# Shaping a minibinder for a hemerythrin-like protein

The target is a hemerythrin-like domain-containing protein from an unclassified member of the Rhodospirillales, and the sequence used here may be just one domain of it.

Target sequence: MKRPTLEWSDKFLIGIEELDYEHHCLVDDINKLHRELAGRKGADKDIELIKDTLGEIHARMQAHFALEEHVMEADAYPHYWEHKAEHEKLLDDYTEFMTKFERDPNMDDQEAMEDTLRLWIVDHIIASDKKMSRMIKDANK

The binder starts as an 81-residue miniprotein: MKREELKRKFKRILKLARKYDKSNRKYYDKLAKKIDEVFESNDEEEFKKIRYDMRGIAYALVEKYGKKDPKAAKEFLKILR

Modelled complex:
């Protein structure tokens, strides 16, 4: 049974153009990782390709979360610490996945771990980032 | 800010990102090549995208490494304006 890819749609839009761009890039990269893991044939080239994609996602998440945290801090967003804690948890889980893949590229639970991260990213954008966007826009009136 | 000055500042952001975020060097090298392409074209949409990428990276550098390199952090904040 094929695992579903993330379908980019208007449900992901939070209404801040720069953040919507970054979310779209993350979704595209996560789908790329999903395809690379699903199409994997065990060659060393496949492993290096997956490692490159993992690194790109990691760098994008770091940059995206730092920008969001700066925006939240600048606007005195009242749920800053809760939102930042979500960022830290996701980055920690993602780094753990990267580390496990580096040590054991053939580990059994890769797809389950990737699925968990995909769903968490979706939930974060749809719930936490939308809430943040609405409150920041209201605060700038 | 003039295009050549902005291009140099973007390249400097990537050089520092490469120095401090060593595990992601390939990504920063890929972006450095992309900057050359974007600054040779008149594609406003690609320019906007690369500018967004640079802003995010610069904020990450300030947050994680700004205390270690306050001069670079000050310069990044100028670019972000």
């Amino acid at each position: 049974m094929k695992r579903p890819t993330l379908e980019w749609s208007d449900k992901f839009l939070i209404g801040i153009e720069e953040l919507d761009y970054e979310h779209h890039c993350l979704v595209d990269d996560i789908n790329k990782l999903h395809r690379e893991l699903a199409g994997r044939k065990g060659a060393d080239k496949d492993i290096e390709l997956i490692k490159d994609t993992l690194g790109e996602i990691h760098a994008r998440m770091q940059a995206h979360f730092a920008l969001e945290e700066h925006v939240m801090e600048a606007d005195a967003y009242p749920h800053y610490w809760e939102h930042k804690a979500e960022h830290e948890k996701l980055l920690d889980d993602y780094t753990e996945f990267m580390t496990k893949f580096e040590r054991d590229p053939n580990m059994d639970d890769q797809e389950a771990m990737e699925d968990t991260l995909r769903l968490w990213i979706v939930d974060h954008i749809i719930a936490s980032d939308k809430k943040m966007s609405r409150m920041i826009k209201d605060a700038n009136k | 800010m003039k295009r050549e000055e902005l291009k140099r500042k973007f390249k400097r952001i990537l050089k520092l990102a490469r120095k401090y975020d060593k595990s992601n060097r390939k990504y920063y090298d890929k972006l450095a090549k992309k900057i050359d392409e974007v600054f040779e074209s008149n594609d406003e949409e690609e320019f906007k995208k690369i500018r967004y990428d640079m802003r995010g990276i610069a904020y990450a550098l300030v947050e994680k490494y700004g205390k270690k390199d306050p001069k670079a952090a000050k310069e990044f904040l100028k670019i972000l304006r």

The site lies on the target's helices, covering E17 to E22 and a longer stretch from D52 to Y80. It mixes acidic side chains with small alanines, a leucine and a few basic and aromatic residues. Every structure and every effect on binding described here is computed, not measured.

Each variant is compared with the parent, the best design up to that point. Mutations always refer to the binder.

## The binder's loop and third helix

In the binder's loop, D21 hydrogen-bonds to the target's Q62, while N24 bonds to its H58 and rests on G55 and A59. On helix 3, the binder's K48 pairs with the target's E17, and Y52 lies against its E18 and Y21. Is D21F/N24D/K48F/Y52S a better binder, a worse one or equivalent?

Worse, by prediction. Both new phenylalanines find target surface, D24 keeps the bond to H58, and S52 bonds to the target's E18 and E22. These contacts may not repay the loss of a salt bridge and a large ring.

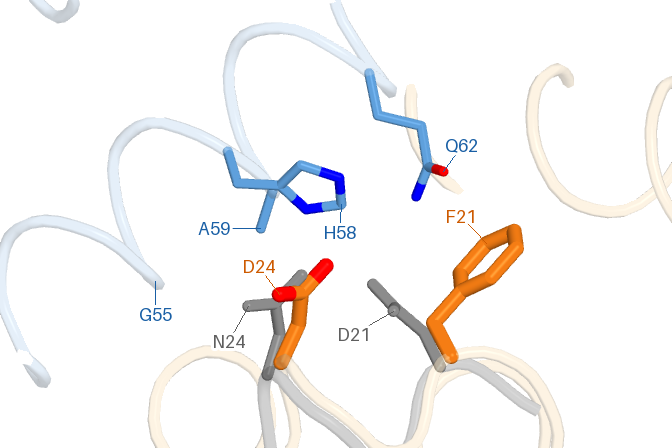
N24D and D21F near the target's G55, H58, A59 and Q62, with old side chains in gray, new ones in orange and target residues in blue. Dashes in these pictures mark polar contacts in a single prediction; the discussion ignores those that don't recur across predictions.

The binder's R55 forms a salt bridge with the target's E18. Its Y59 covers the target's A66, L67 and H70 and hydrogen-bonds to that histidine. Does R55E/Y59F diminish binding?

Yes, predicted binding drops sharply. F59 keeps the packing without the hydrogen bond, while E55 puts a negative charge beside E18. Turning attraction into repulsion is the likelier cause.

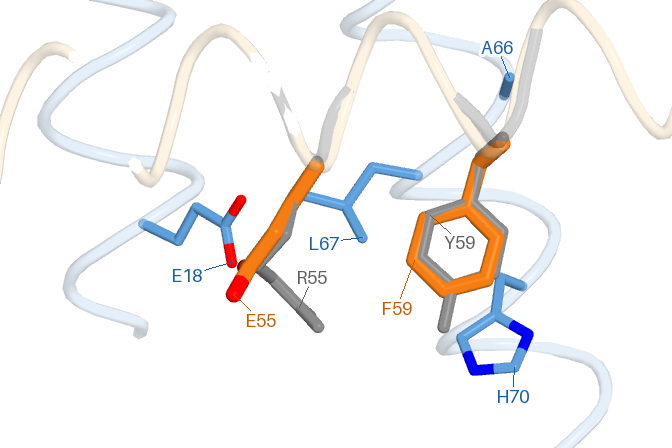
Y59F and R55E with the target's E18, A66, L67 and H70.

K48F/R55G/Y59L/A60M replaces the binder's partners for the target's E17, E18 and H70, along with an alanine that only grazes its Q62, A63 and A66. What happens to binding?

It is predicted to fall steeply. M60 settles against Q62 and A63, but F48 hardly reaches the target, G55 makes no lasting contact and L59 lets go of A66. Two salt bridges disappear, and glycine may also weaken the helix.

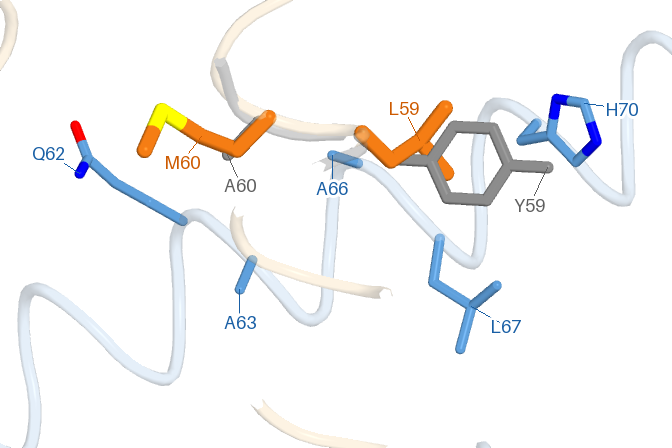
Y59L and A60M with the target's Q62, A63, A66, L67 and H70.

The binder's K30 pairs with the target's E56, K49 leans on its Y21, and K64 bonds to its Q62. The binder's E63 pairs with the target's K84 but sits near the like-charged E69. Is K30L/K49Y/E63D/K64E one to keep or toss?

Toss, as modelled binding worsens. Y49 still meets the target's Y21, but both salt bridges and the bonds to Q62 go. Removing three lysines also makes the binder more negative, which may suit this acidic site poorly.

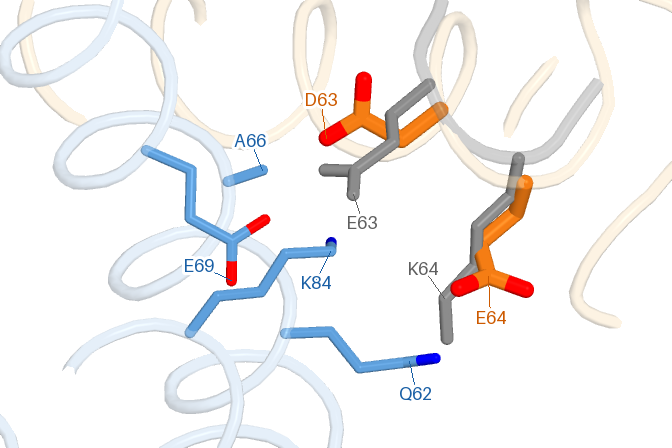
E63D and K64E with the target's Q62, A66, E69 and K84.

Would R55F/K64E, which replaces the arginine on the target's E18 and the lysine on its Q62, bind less well than the parent?

Yes, far less well in the prediction. Neither new side chain holds a contact, and the binder's loop loses its hydrogen bonds. K64E was also part of the previous, milder loss, which casts suspicion on the missing arginine.

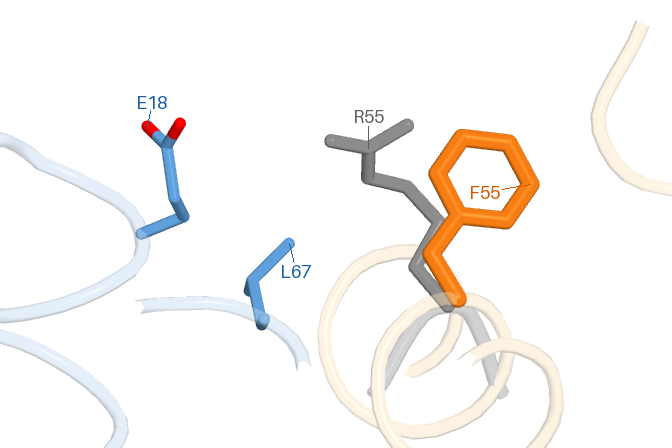
R55F with the target's E18 and L67.

## Around the target's Y21 and A59

The binder's Y52 lies on the target's E18 and Y21, and I57 just brushes its A63. The binder's E63 and K64 reach the target's K84 and Q62. How does Y52F/I57F/E63A/K64A compare: better, worse or equivalent?

Equivalent, as computed. F52 keeps the ring's contacts and adds E17, F57 rests on the target's A59 and A63, and the two alanines do little. Either the lost polar contacts matter little or the new packing offsets them.

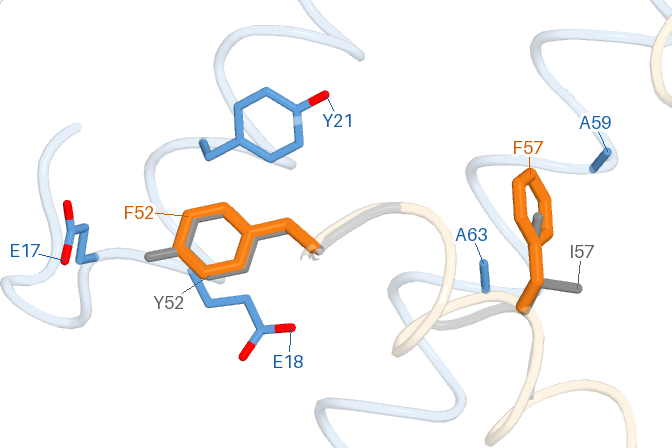
Y52F and I57F with the target's E17, E18, Y21, A59 and A63.

The binder's N24 hydrogen-bonds to the target's H58, and K26, on helix 2, forms a salt bridge with its D52. Is binding weakened by N24L/K26N?

Yes, the predicted loss is large. L24 still rests on the target's G55 and A59 but offers no side-chain hydrogen bond, and N26 keeps only an uncharged bond to D52. This edge probably needs its polar anchors, though either mutation could be responsible.

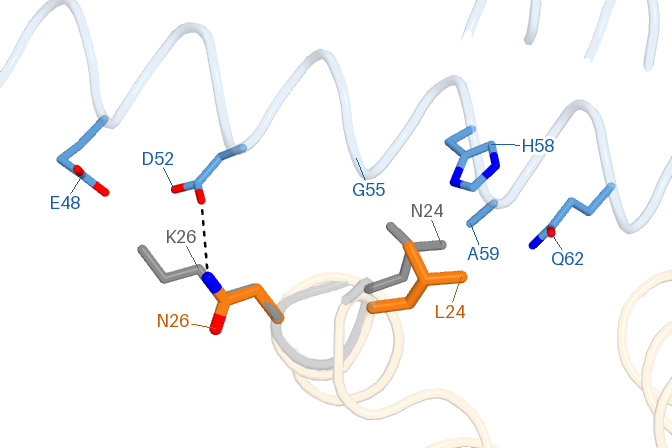
N24L and K26N with the target's E48, D52, G55, H58, A59 and Q62.

The binder's K49 and D53 both touch the target's Y21. D53 also hydrogen-bonds to it and pairs with the target's R60. What does K49P/D53S do to binding?

Predicted binding decreases. P49 still touches the tyrosine, but S53 turns to the target's E22, giving up both former partners. That loss is a plausible cause, as is proline's tendency to disturb a helix.

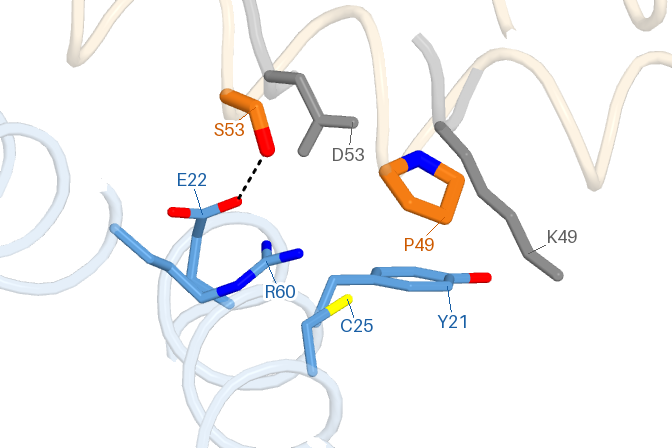
D53S and K49P with the target's Y21, E22, C25 and R60.

K30R/Y52Q changes the lysine paired with the target's E56 and the ring lying on its E18 and Y21. Keep or toss?

Toss, since computed binding is much worse. R30 preserves the salt bridge, and Q52 retains its neighbours and bonds to the backbone of E18, but the binder's D53 and R55 lose some packing. A flat ring at 52 may support this patch better than a flexible amide.

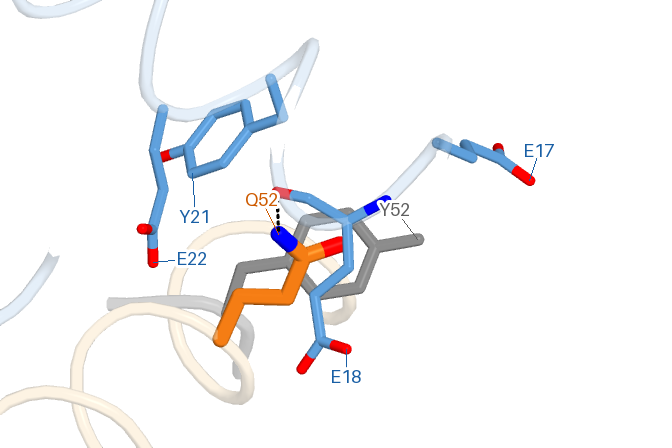
Y52Q with the target's E17, E18, Y21 and E22.

The binder's D21 bonds to the target's Q62, K49 touches its Y21, R55 pairs with its E18, and I57 grazes its A63. Would D21I/K49E/R55F/I57T bind less well?

Yes, by a wide predicted margin. E49 stays on the tyrosine, I21 and T57 make only glancing contact, and F55 again finds no partner. The broken bridge to E18 is the recurring suspect.

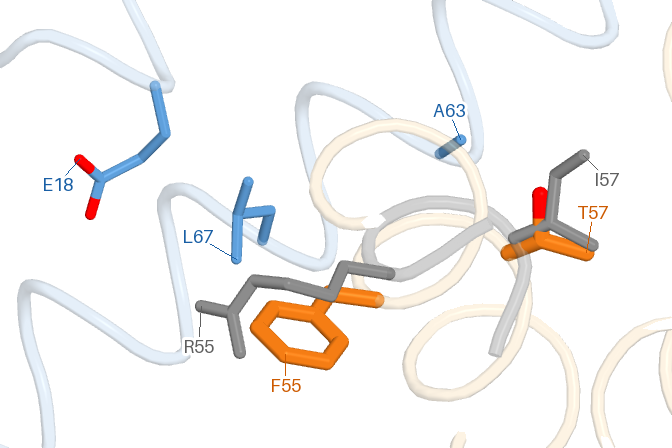
R55F and I57T with the target's E18, A63 and L67.

## The target's A66 to H70 patch and its neighbours

The binder's K30 and K48 pair with the target's E56 and E17, I57 sits at the edge of its A63, and Y59 spans its A66, L67 and H70. Is K30R/K48E/I57L/Y59E better, worse or equivalent?

Much worse, the model predicts. R30 and L57 behave like their predecessors, but E48 drops out of contact, and E59 loses both L67 and the bond to H70. Two more carboxylates probably sit badly against an acidic target, especially one that replaces a ring on a partly nonpolar patch.

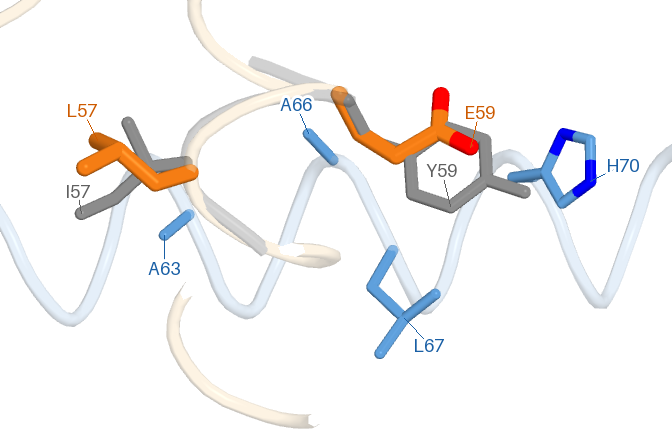
Y59E and I57L with the target's A63, A66, L67 and H70.

R55D/E63R swaps the charges of two binder residues, one paired with the target's E18 and the other with its K84, close to E69. Is binding diminished?

Yes, heavily, according to the prediction. R63 bridges to the target's E69 and E73 and bonds to its Y80, though it also nears the positive K84. D55, meanwhile, faces E18 with a like charge, which probably outweighs any gain.

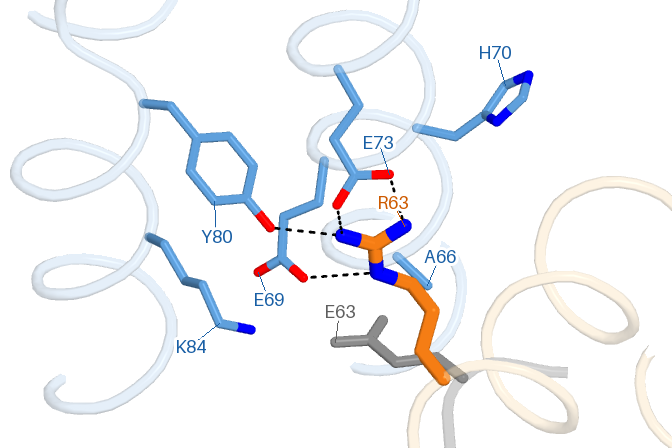
E63R with the target's A66, E69, H70, E73, Y80 and K84.

What happens with K30N/E63D, which alters the binder's partners for the target's E56 and K84?

Predicted binding stays put. Both salt bridges vanish: N30 has no stable contact, and D63 bonds to the target's H70 while remaining near E69. Neither bridge looks essential, so the earlier K30L/K49Y/E63D/K64E loss more likely came from its other mutations.

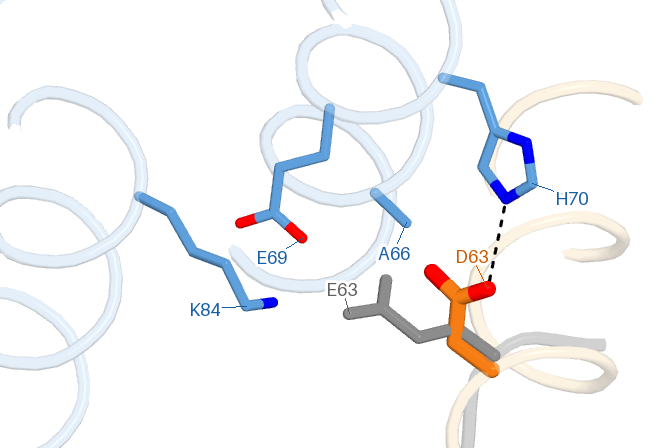
E63D with the target's A66, E69, H70 and K84.

The binder's Y59 offers its hydroxyl to the target's H70, and E63 lies between the target's K84 and E69. Keep or toss Y59F/E63N?

Either would do, as modelled binding is about the same, and the parent stays. F59 preserves all the packing, while N63 touches the target's A66 and bonds to E69. The hydroxyl seems dispensable, pointing to R55E as the problem in R55E/Y59F.

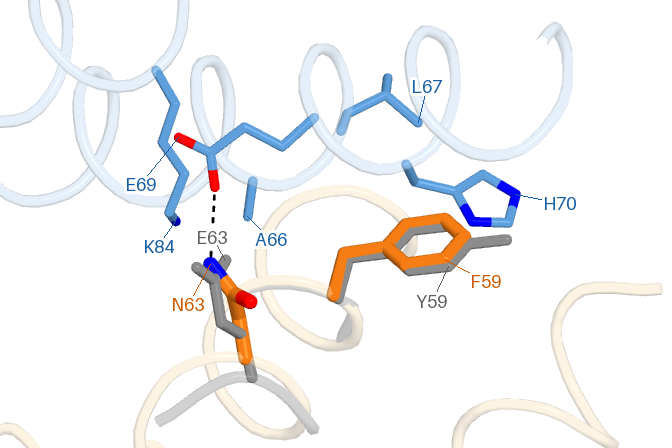
Y59F and E63N with the target's A66, L67, E69, H70 and K84.

## The centre of the interface

The binder's Y27 lies across the target's E56, A59 and R60. Its K49, Y52 and D53 surround the target's Y21, with D53 also pairing with R60. Would Y27S/K49Y/Y52W/D53F bind less well than the parent?

Yes, the model expects far weaker binding. S27 reaches only E56, Y49 adds a bond to E17, and W52 and F53 move off the target's Y21. Although unmutated, the binder's R55 loses E18, suggesting that the bulkier rings disturb the fit.

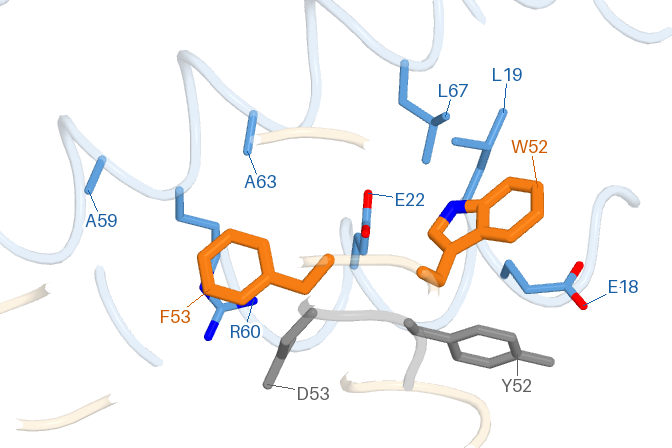
Y52W and D53F with the target's E18, L19, E22, A59, R60, A63 and L67.

The binder's G56 scarcely reaches the target's E22 and A63, and A60 only skims its Q62, A63 and A66. Is G56S/A60Y better, worse or equivalent?

Better, by prediction, and it becomes the parent. S56 hydrogen-bonds to E22 and nestles against A63 and L67, while Y60 lies on Q62 and A63 and bonds to the glutamine. The binder's N24 switches from H58 to Q62 as D21 lets go. Both mutations appear to fill unused space, though their contributions cannot be separated.

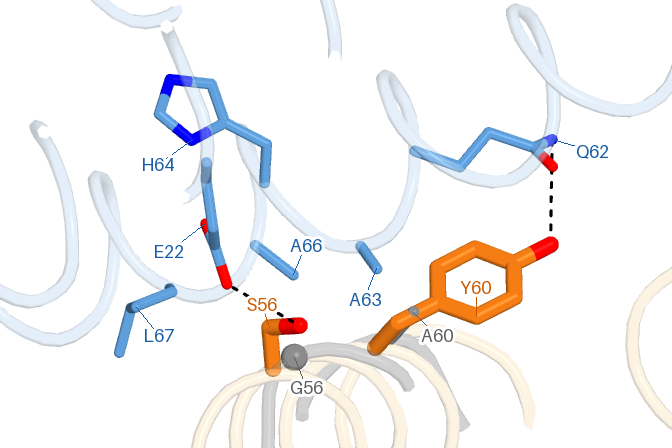
G56S and A60Y with the target's E22, Q62, A63, H64, A66 and L67.

In this parent, the binder's D21 has no lasting contact, and R55 still pairs with the target's E18. Does D21Y/R55M reduce binding?

Yes, predicted binding declines. The new tyrosine is equally idle, and M55 touches E18 without a charge to offer. Packing alone apparently cannot replace the salt bridge.

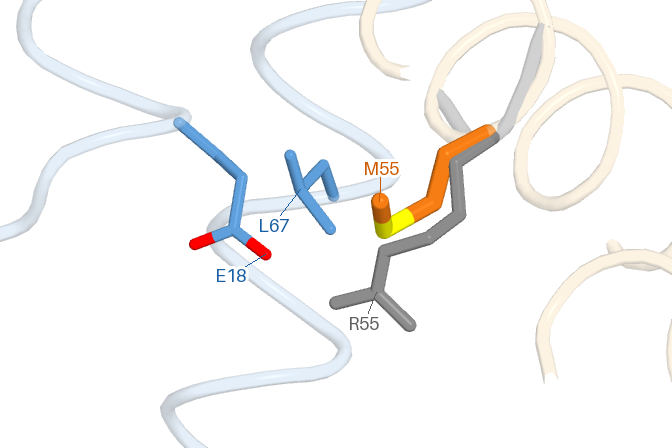
R55M with the target's E18 and L67.

R55K/S56L changes the arginine on the target's E18 and the serine tucked among its E22, A63 and L67. What happens to binding?

It plunges in the prediction, and the binder's placement is too uncertain to read contacts from. Leucine may be too large for the serine's space, or lysine may be a poor stand-in for arginine, but the model cannot say which.

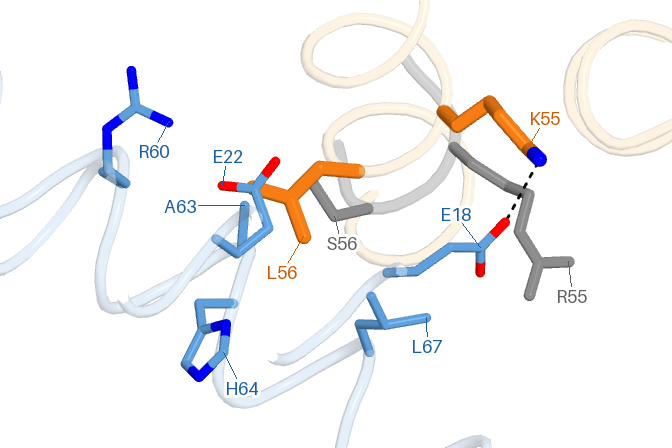
S56L and R55K with the target's E18, E22, R60, A63, H64 and L67.

The binder's K9, on helix 1, makes no regular contact with the target. Its Y27 covers the target's E56, A59 and R60, Y52 covers E17, E18 and Y21, and E63 pairs with K84 near E69. Keep or toss K9I/Y27F/Y52F/E63R?

Keep: predicted binding improves, and this becomes the parent. I9 stays off the interface, and both phenylalanines retain the tyrosines' packing. R63 rests on the target's A66 and pairs with E73, trading the bridge to K84 for one free of repulsion from E69. That is the most visible explanation, but the four mutations share the credit.

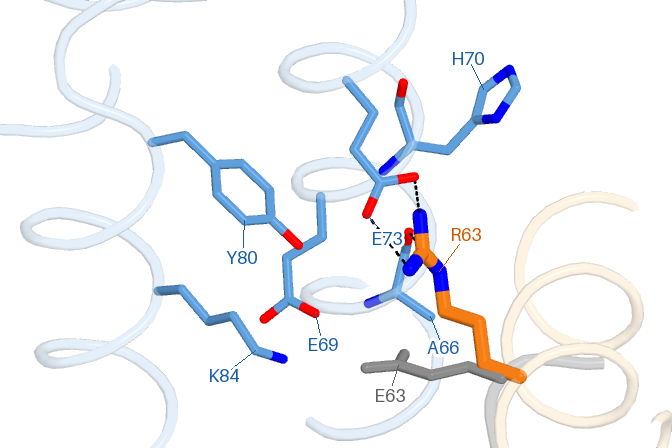
E63R with the target's A66, E69, H70, E73, Y80 and K84.

## What this target wants

The best design overall carries K9I/Y27F/Y52F/G56S/A60Y/E63R. It has a confidently modelled interface and is predicted to bind far better than the start.

Final sequence: MKREELKRIFKRILKLARKYDKSNRKFYDKLAKKIDEVFESNDEEEFKKIRFDMRSIAYYLVRKYGKKDPKAAKEFLKILR

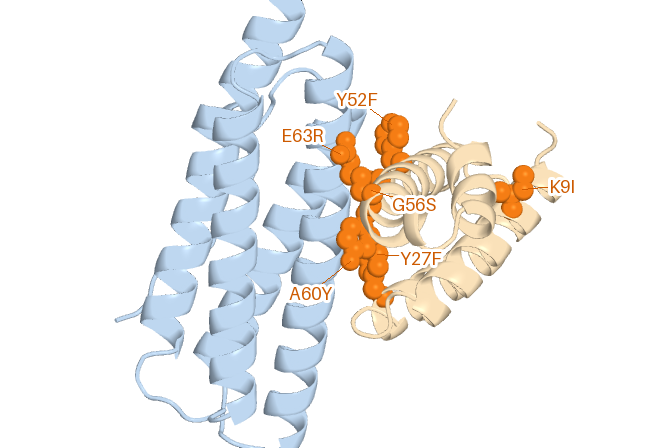
The final complex, with the target in pale blue, the binder in pale orange and side chains that differ from the start as orange spheres.

The predictions favor positive charges facing the target's acids, above all the binder's R55 against E18. Every variant that replaced it fared worse, although none changed it alone. The binder's K26, K48 and R63 pair with the target's D52, E17 and E73, while its K30 seems more negotiable.

They also favor phenylalanine or tyrosine at binder positions 27, 52 and 59, lying over the target's A59, Y21 and L67 respectively. In the centre, a small polar S56 and an aromatic Y60 work well as a pair. The binder's D53 supplies a negative charge for the target's R60, and its N24 gives the loop a hydrogen bond to Q62.

The changes to avoid, on these predictions, are acids at binder positions 48, 55 and 59, swapping the interface rings for nonaromatic side chains, and crowding positions 52, 53 or 56 with bulkier ones.